Biochemist: How does a small helical protein grip a surface that mixes exposed tyrosines and methionines with charged side chains? It has to cover the greasy parts without stranding the polar ones. Our case is N-methylglutamate synthase subunit B from Paracoccaceae, and the binder has 81 residues.

Target sequence: MQTFDLEARGLRDLNSTLQAQKDATNQTAWEIVNARGSHAIAVGLDAPIEVTVKGSTGYYCGGMNKQATIHIDGSAGPGVAENMMSGTVIVEGDASQYAGATGHGGLLVIKGNASSRCGISMKGLDIVVHGNIGHMSAFMAQSGNLVVCGDAGDALGDSLYEARLFVRGAVKSLGADCEEKEMRPEHLEILRDLLERAGCDAKPEEFRRYGSARKLYNFDVDNAAAY

Starting binder: MEDIFFDPESIKQLRKALKALEKKIKGGEVDEEVFLVFISLSDMVAYLVAKFGADDPEVEEFLEMVIEIGEAWQKVEEEQQ

This is the structural model for those sequences.
């Protein structure tokens, strides 16, 4: 474990150091202290390292992530894990607006609540929120899975394509082109796996599934698990 | 985005788009179409931060613009609730 103190060294030094890590690095575990709401912590990582941020973060923490596992031991500002490609981002506290926006791979876990527009425009990211999500979540989501162990706000899944939404709690309203769907065995399998990986003890049978009401050209149900 | 070449004309267009967006939002336009534009531009800035670092003067400027826009959005949306 190597400790990086943001009060002693700057954010650019941190991100450059972490971005310089490669598959054969000897420094696989990092601790970042004195985050203090700093923006753009741990952006653009592309190595199989573990990074723990002690404290709350500002915008874009863990953005553009590839391969890395990033633990935020606090709350996250807007855009946490934006455009994530692979790896894992875990927020121990709450996330702000548009968590996981445009992500196309990997897993984002929010152990608290997310705010509005969680998973907006995602294309293959998996998101598990232990708490609630805000309005317009999964807007324009193309593929991937959003699992909500609490309640969802207004206009869930507006303009939804092939992404799957699983909500255990109440849904205040569905957005345009979003409707409740049958929970099939393959969905229960996907949901069980995600709940286990996210450390959520909810049971798959407690959830309802929501999906696109659109007439999708080239829709391929057999490819659902690939997304 | 992985193969995007960062050139002077693209930088100029990005700056112009961010400024236009800020003006819209501060003028009270906080609808979902405007937010989708914001997310697209936010992605481009996040890519620049990841590739060139936050210390590049133009990248730093873009990051500050995105943050200011996000804060303006929050404020205007809350005021309209």
């Amino acid at each position: 474990m190597q400790t990086f103190d943001l009060e002693a060294r700057g954010l650019r030094d941190l991100n450059s150091t972490l971005q310089a890590q490669k598959d054969a690095t000897n420094q696989t575990a990092w601790e970042i202290v004195n985050a203090r709401g700093s923006h753009a912590i741990a952006v653009g990582l592309d190595a199989p390292i573990e990074v723990t941020v002690k404290g709350s973060t500002g915008y874009y923490c863990g953005g553009m992530n590839k391969q890395a596992t990033i633990h935020i031991d606090g709350s996250a500002g807007p855009g946490v894990a934006e455009n994530m490609m692979s790896g894992t981002v875990i927020v121990e506290g709450d996330a702000s607006q548009y968590a996981g926006a445009t992500g196309h791979g990997g897993l984002l876990v929010i152990k608290g609540n997310a705010s509005s527009r969680c998973g907006i425009s995602m294309k293959g990211l998996d998101i598990v929120v232990h708490g609630n999500i805000g309005h317009m979540s999964a807007f324009m989501a193309q593929s991937g899975n959003l699992v909500v162990c609490g309640d969802a706000g207004d206009a869930l899944g507006d303009s939804l394509y092939e992404a799957r939404l699983f909500v255990r709690g109440a849904v205040k309203s569905l957005g345009a082109d979003c409707e409740e769907k049958e929970m099939r065995p393959e969905h229960l399998e996907i949901l069980r796996d995600l709940l286990e990986r996210a450390g959520c003890d909810a049971k798959p049978e407690e959830f309802r599934r929501y999906g696109s009401a659109r007439k999708l050209y080239n829709f391929d149900v057999d490819n659902a698990a690939a997304y | 985005m992985e193969d995007i070449f960062f050139d002077p004309e693209s930088i100029k267009q990005l700056r112009k788009a961010l400024k236009a967006l800020e003006k819209k939002i501060k003028g009270g336009e906080v609808d979902e179409e405007v937010f989708l534009v914001f997310i697209s531009l936010s992605d481009m800035v996040a890519y620049l931060v990841a590739k060139f670092g936050a210390d590049d003067p133009e990248v730093e400027e873009f990051l500050e613009m995105v943050i200011e826009i996000g804060e303006a959005w929050q404020k205007v949306e809350e005021e309209q609730q």

Structural biologist: The site consists mostly of target loops, which face the binder's second and third helices. Every contact and outcome we discuss is a structural model's prediction, plausible but untested by experiment.

Biochemist: Each round changes the best design so far, the template. What does E32L do?

Structural biologist: The binder's E32, on helix 2, forms a salt bridge with the target's R117 and lies against M136 and F139. With leucine, the design ranks far lower, and the model finds no reliable placement for it. Leucine could suit those greasy neighbors, but losing the charge that pairs with R117 probably matters more.

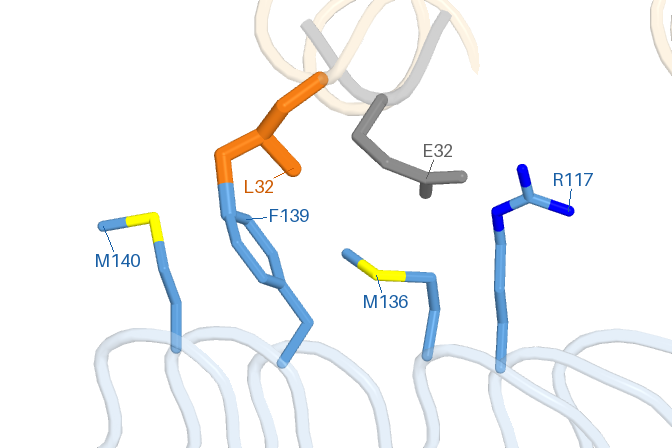
The binder's E32L change near target R117, M136, F139 and M140, with the old side chain gray, the new one orange and target residues blue. Throughout, dashed lines are the polar contacts of just the one model drawn; the description keeps to bonds found in a majority of the models.

Biochemist: And Q74E, on helix 3?

Structural biologist: Q74 only grazes the target's Q97. The ranking is essentially unchanged, so the template stays. Glutamate just brushes S96 and Q97, apparently too lightly to matter.

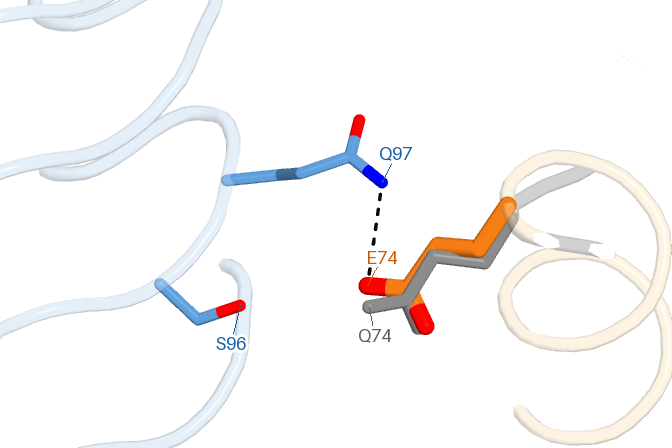
Q74E beside target S96 and Q97.

Biochemist: What about E32F+L36V?

Structural biologist: E32 has its salt bridge to R117, and L36, a helical turn along, rests on the target's F139 and M140. The pair is strongly disfavored by the calculation, which settles on no convincing binding arrangement. Losing E32's charge may be enough to explain that, as with leucine, so we cannot judge the shorter valine separately.

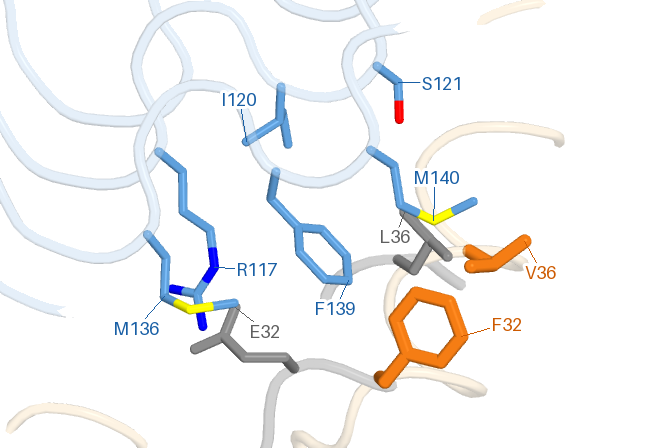
E32F+L36V with target R117, I120, S121, M136, F139 and M140.

Biochemist: How does I67L fare?

Structural biologist: I67, on helix 3, sits against the target's H39 and Y59. The leucine version underperforms in silico. It keeps Y59 but misses H39, and the binder's V66 loses touch with the target's Y60. Since the two side chains are isomers, the likely issue is shape: isoleucine branches closer to the backbone.

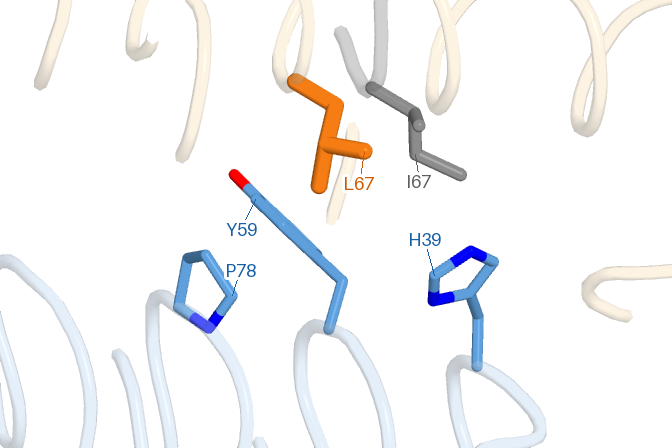
I67L with target H39, Y59 and P78.

Biochemist: And I67Y at the same position?

Structural biologist: It replaces the same isoleucine against H39 and Y59, and the design is much less likely to bind, by the model. Tyrosine packs against Y59 and makes a hydrogen bond to it involving the backbone, but the H39 contact goes, as does the hydrogen bond from the binder's S42 to Y60. Both replacements miss H39, suggesting that isoleucine fits this spot particularly well.

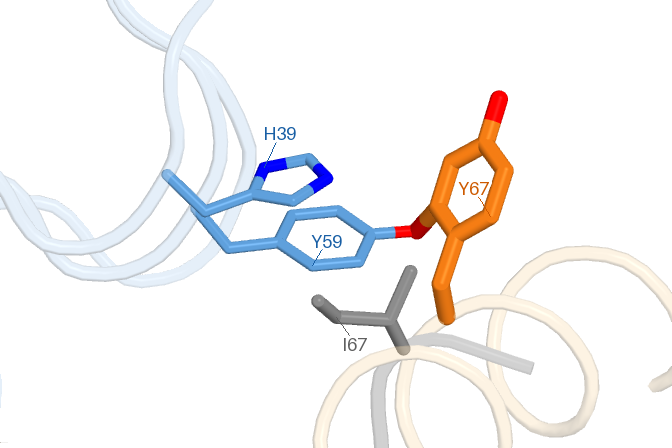
I67Y beside target H39 and Y59.

Biochemist: What happens with F35M+F38W?

Structural biologist: Both phenylalanines are on helix 2 and touch the target's Y98, and F35 also reaches R117 and I120. This design ranks far below the template. Neither new side chain holds a stable contact, and the binder shifts, separating its E32 from M136, L36 from F139 and V49 from V43. The original rings probably help seat the helix, though we cannot apportion the damage.

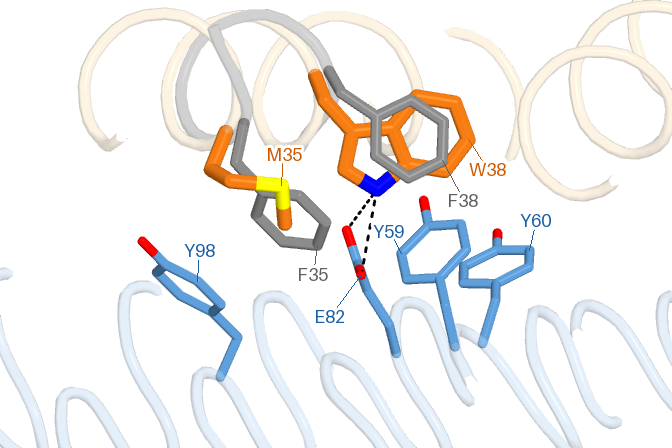
F35M+F38W with target Y59, Y60, E82 and Y98, the old binder superimposed on the new pose.

Biochemist: What comes of D43K+E77R?

Structural biologist: D43, on helix 2, packs against and hydrogen-bonds to the target's T102. It also has a backbone hydrogen bond with E82, despite their matching charges. E77, on helix 3, forms a salt bridge with R117 and a hydrogen bond with H135. The calculation disfavors the double reversal. K43 retains only the packing on T102, with no salt bridge to E82, while R77 puts positive charge beside R117. Either repulsion or lost bonds could account for the drop.

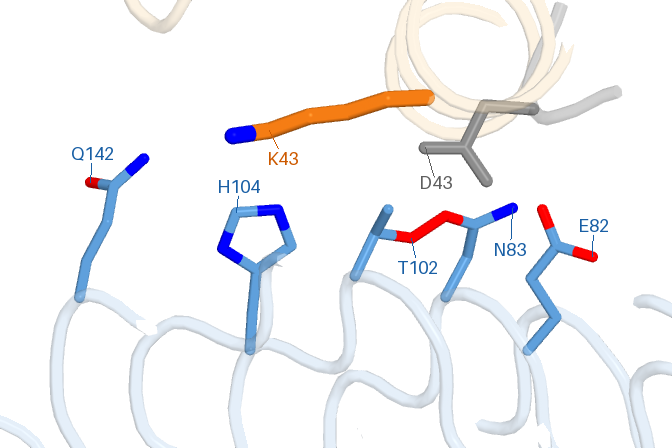
D43K with target E82, N83, T102, H104 and Q142.

Biochemist: How about G70S+Q74E?

Structural biologist: On helix 3, G70 hardly reaches the target's Y59, and Q74 skims Q97. Together the changes outperform the template in silico, and both are carried forward. S70 packs against Y59 and hydrogen-bonds to it, and E74 now does the same with Q97. Because Q74E alone makes no difference, the serine probably drives the gain, by itself or by helping the glutamate engage.

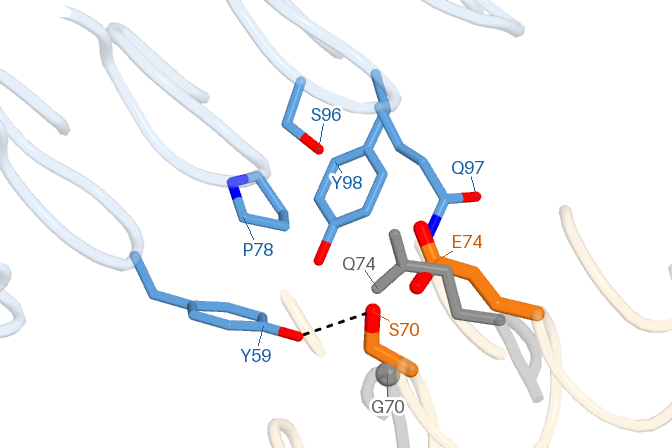
G70S+Q74E with target Y59, P78, S96, Q97 and Y98.

Biochemist: On that template, what does F35A+A50L do?

Structural biologist: F35 covers Y98, R117 and I120. A50, farther along helix 2, touches the target's V43 and M64 and has a backbone hydrogen bond with Q19. The design ranks much lower. A35 makes no lasting contact, and L50 keeps only M64. The binder's E32 loses its salt bridge and sits near the target's like-charged D158, while S42 and D43 lose backbone hydrogen bonds to Y60 and E82. A hollow at 35, crowding at 50, or both could be unseating the helix.

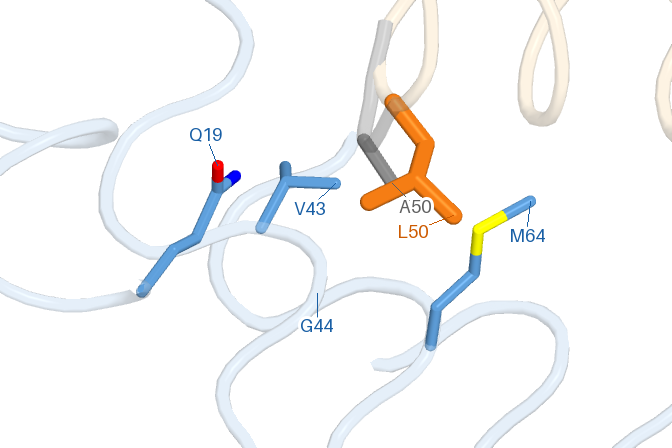
A50L with target Q19, V43, G44 and M64.

Biochemist: And A46I?

Structural biologist: A46, on helix 2, touches just the target's Y60. With isoleucine the design is more likely to bind, by the model, and becomes the template. The larger side chain reaches G63, M64 and E82 as well as Y60, and the binder's S70 gains a hydrogen bond to Y98. S42 gives up its hydrogen bonds to Y60, and D43 its backbone bond with E82, so filling this space seems to be worth more than those polar links.

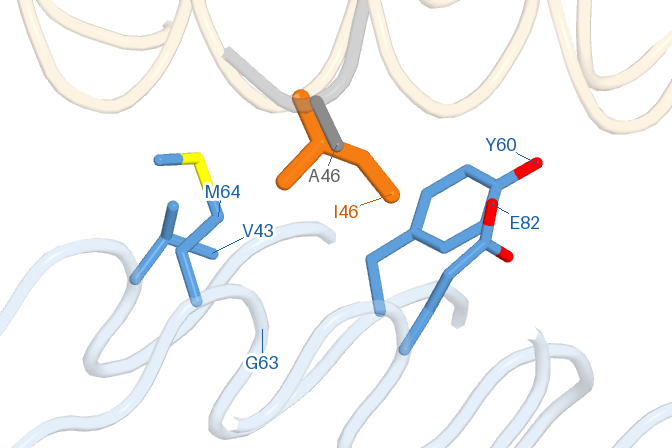
A46I with target V43, Y60, G63, M64 and E82.

Biochemist: Where does F35K+D43M lead?

Structural biologist: F35 still lies across Y98, R117 and I120. D43 sits near E82, rests on N83 and T102, and hydrogen-bonds to T102. The calculation disfavors this pair heavily. K35 touches only R117, whose charge it shares, and the binder's W73 loses its contact with that arginine. M43 keeps the packing but not the hydrogen bond. Every design lacking F35 fares badly, which points to that ring, although each carries a second change.

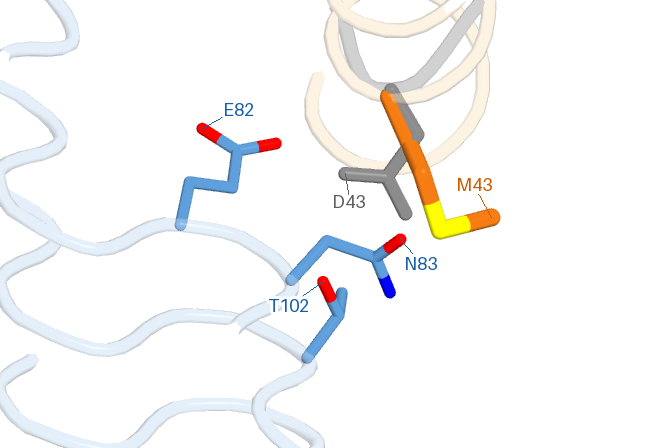
D43M with target E82, N83 and T102.

Biochemist: What about E22K, on helix 1?

Structural biologist: E22 has no persistent contact with the target. The variant ranks level with the template and is not kept. Lysine makes no lasting contact either, so the charge reversal is presumably too remote to count.

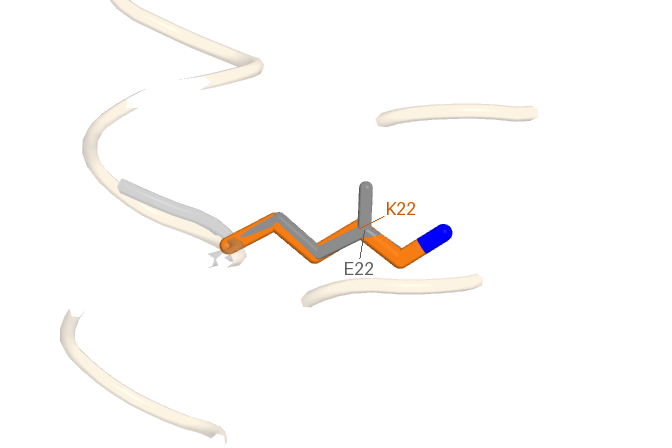
E22K, with no target residue near enough to draw.

Biochemist: And E33K+V49I, both on helix 2?

Structural biologist: E33 does not engage the target, while V49 leans on its V43. The model finds binding about as likely as before, so the template stands. K33 remains uninvolved, I49 adds the target's A40, and the binder's A50 picks up M64. Extra contact evidently need not improve a design.

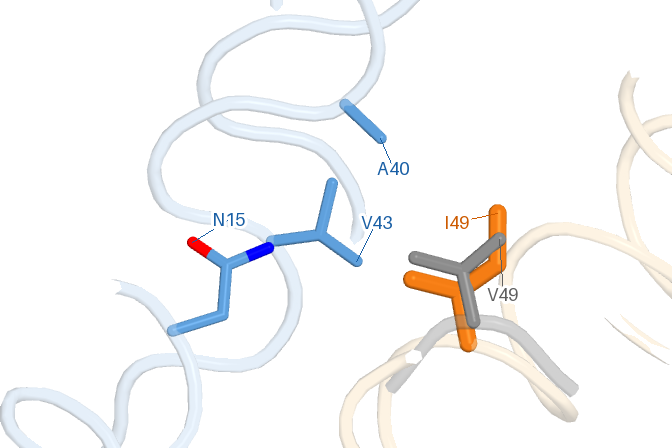
V49I with target N15, A40 and V43.

Biochemist: How does I46N+S70A do?

Structural biologist: I46 nestles among Y60, G63, M64 and E82, while S70 rests on Y59 and hydrogen-bonds to Y59 and Y98. The variant underperforms in silico. N46 touches only Y60, and A70 keeps the packing on Y59 without the hydrogen bonds, although D43 regains its backbone bond with E82. This fits a benefit from nonpolar bulk at 46 and a hydroxyl at 70, without separating the two.

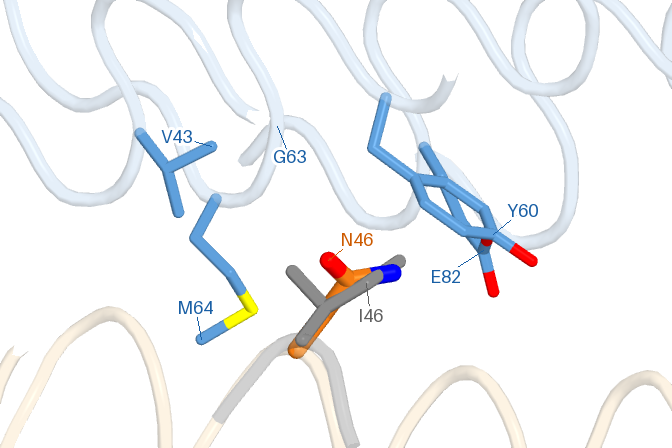
I46N with target V43, Y60, G63, M64 and E82.

Biochemist: What about A54G+E71H?

Structural biologist: A54, in the loop after helix 2, touches the target's L11, and E71, on helix 3, just skirts Y59. The calculation has no real preference, and the template is retained. G54 leaves L11 and only grazes R12, while H71 packs against and hydrogen-bonds to Y59. A loss and a gain may cancel, or both may be minor.

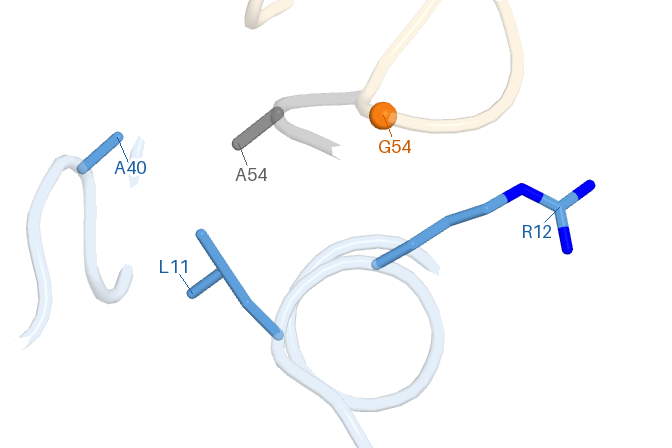
A54G with target L11, R12 and A40.

Biochemist: And M44L+F52V?

Structural biologist: Both are on helix 2, where M44 makes no stable target contact and F52 faintly touches R12. The ranking stays about the same, so neither change is adopted. Neither replacement engages the target, consistent with these positions contributing little to the interface.

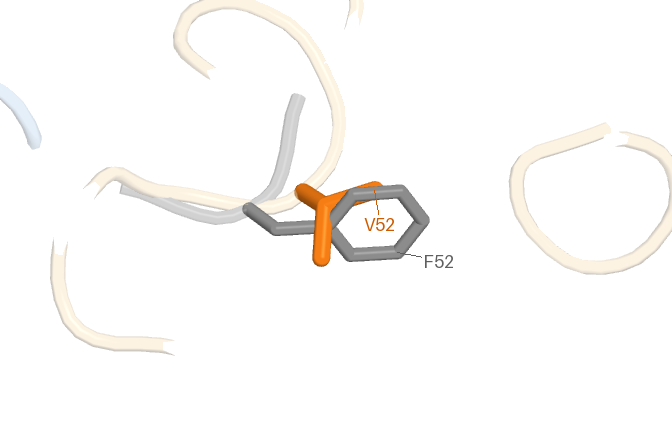
F52V, with no target residue within drawing range.

Biochemist: Which design comes out best overall?

Structural biologist: The one carrying A46I+G70S+Q74E. It ranks far above the start, and its interface is predicted with confidence.

Final binder: MEDIFFDPESIKQLRKALKALEKKIKGGEVDEEVFLVFISLSDMVIYLVAKFGADDPEVEEFLEMVIEISEAWEKVEEEQQ

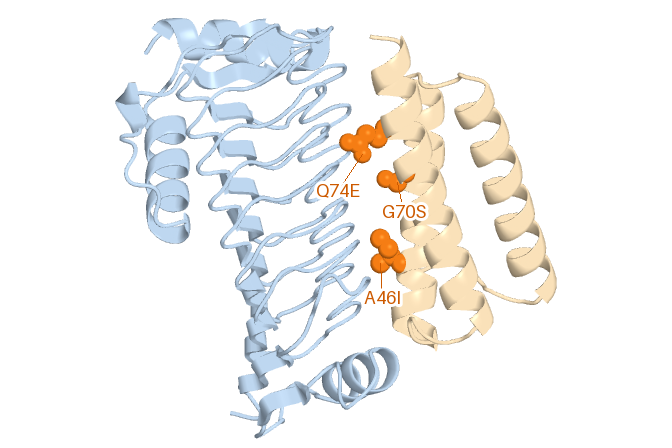
The final complex, with the target pale blue, the binder pale orange and the side chains changed from the start as orange spheres.

Biochemist: So what does this target want from a binder?

Structural biologist: The predictions favor a largely nonpolar face on helix 2. The binder's F35, F38 and I39 gather on the target's Y98, L36 covers F139 and M140, and I46 fills the space by Y60 and M64. On helix 3, they favor isoleucine at 67 against H39 and Y59, and a small hydroxyl-bearing residue at 70 bonding to Y59 and Y98, accompanied by E74 at Q97.

They also favor acidic residues around the target's R117. E77 forms a salt bridge there, and both designs that replace E32 fail to dock reliably, although the final model shows E32 only packing on M136 and F139. D43 supplies a hydrogen bond to T102. The changes to avoid, by these predictions, are putting positive charge beside R117, making position 32 nonpolar, removing the ring at 35 and reshaping I67.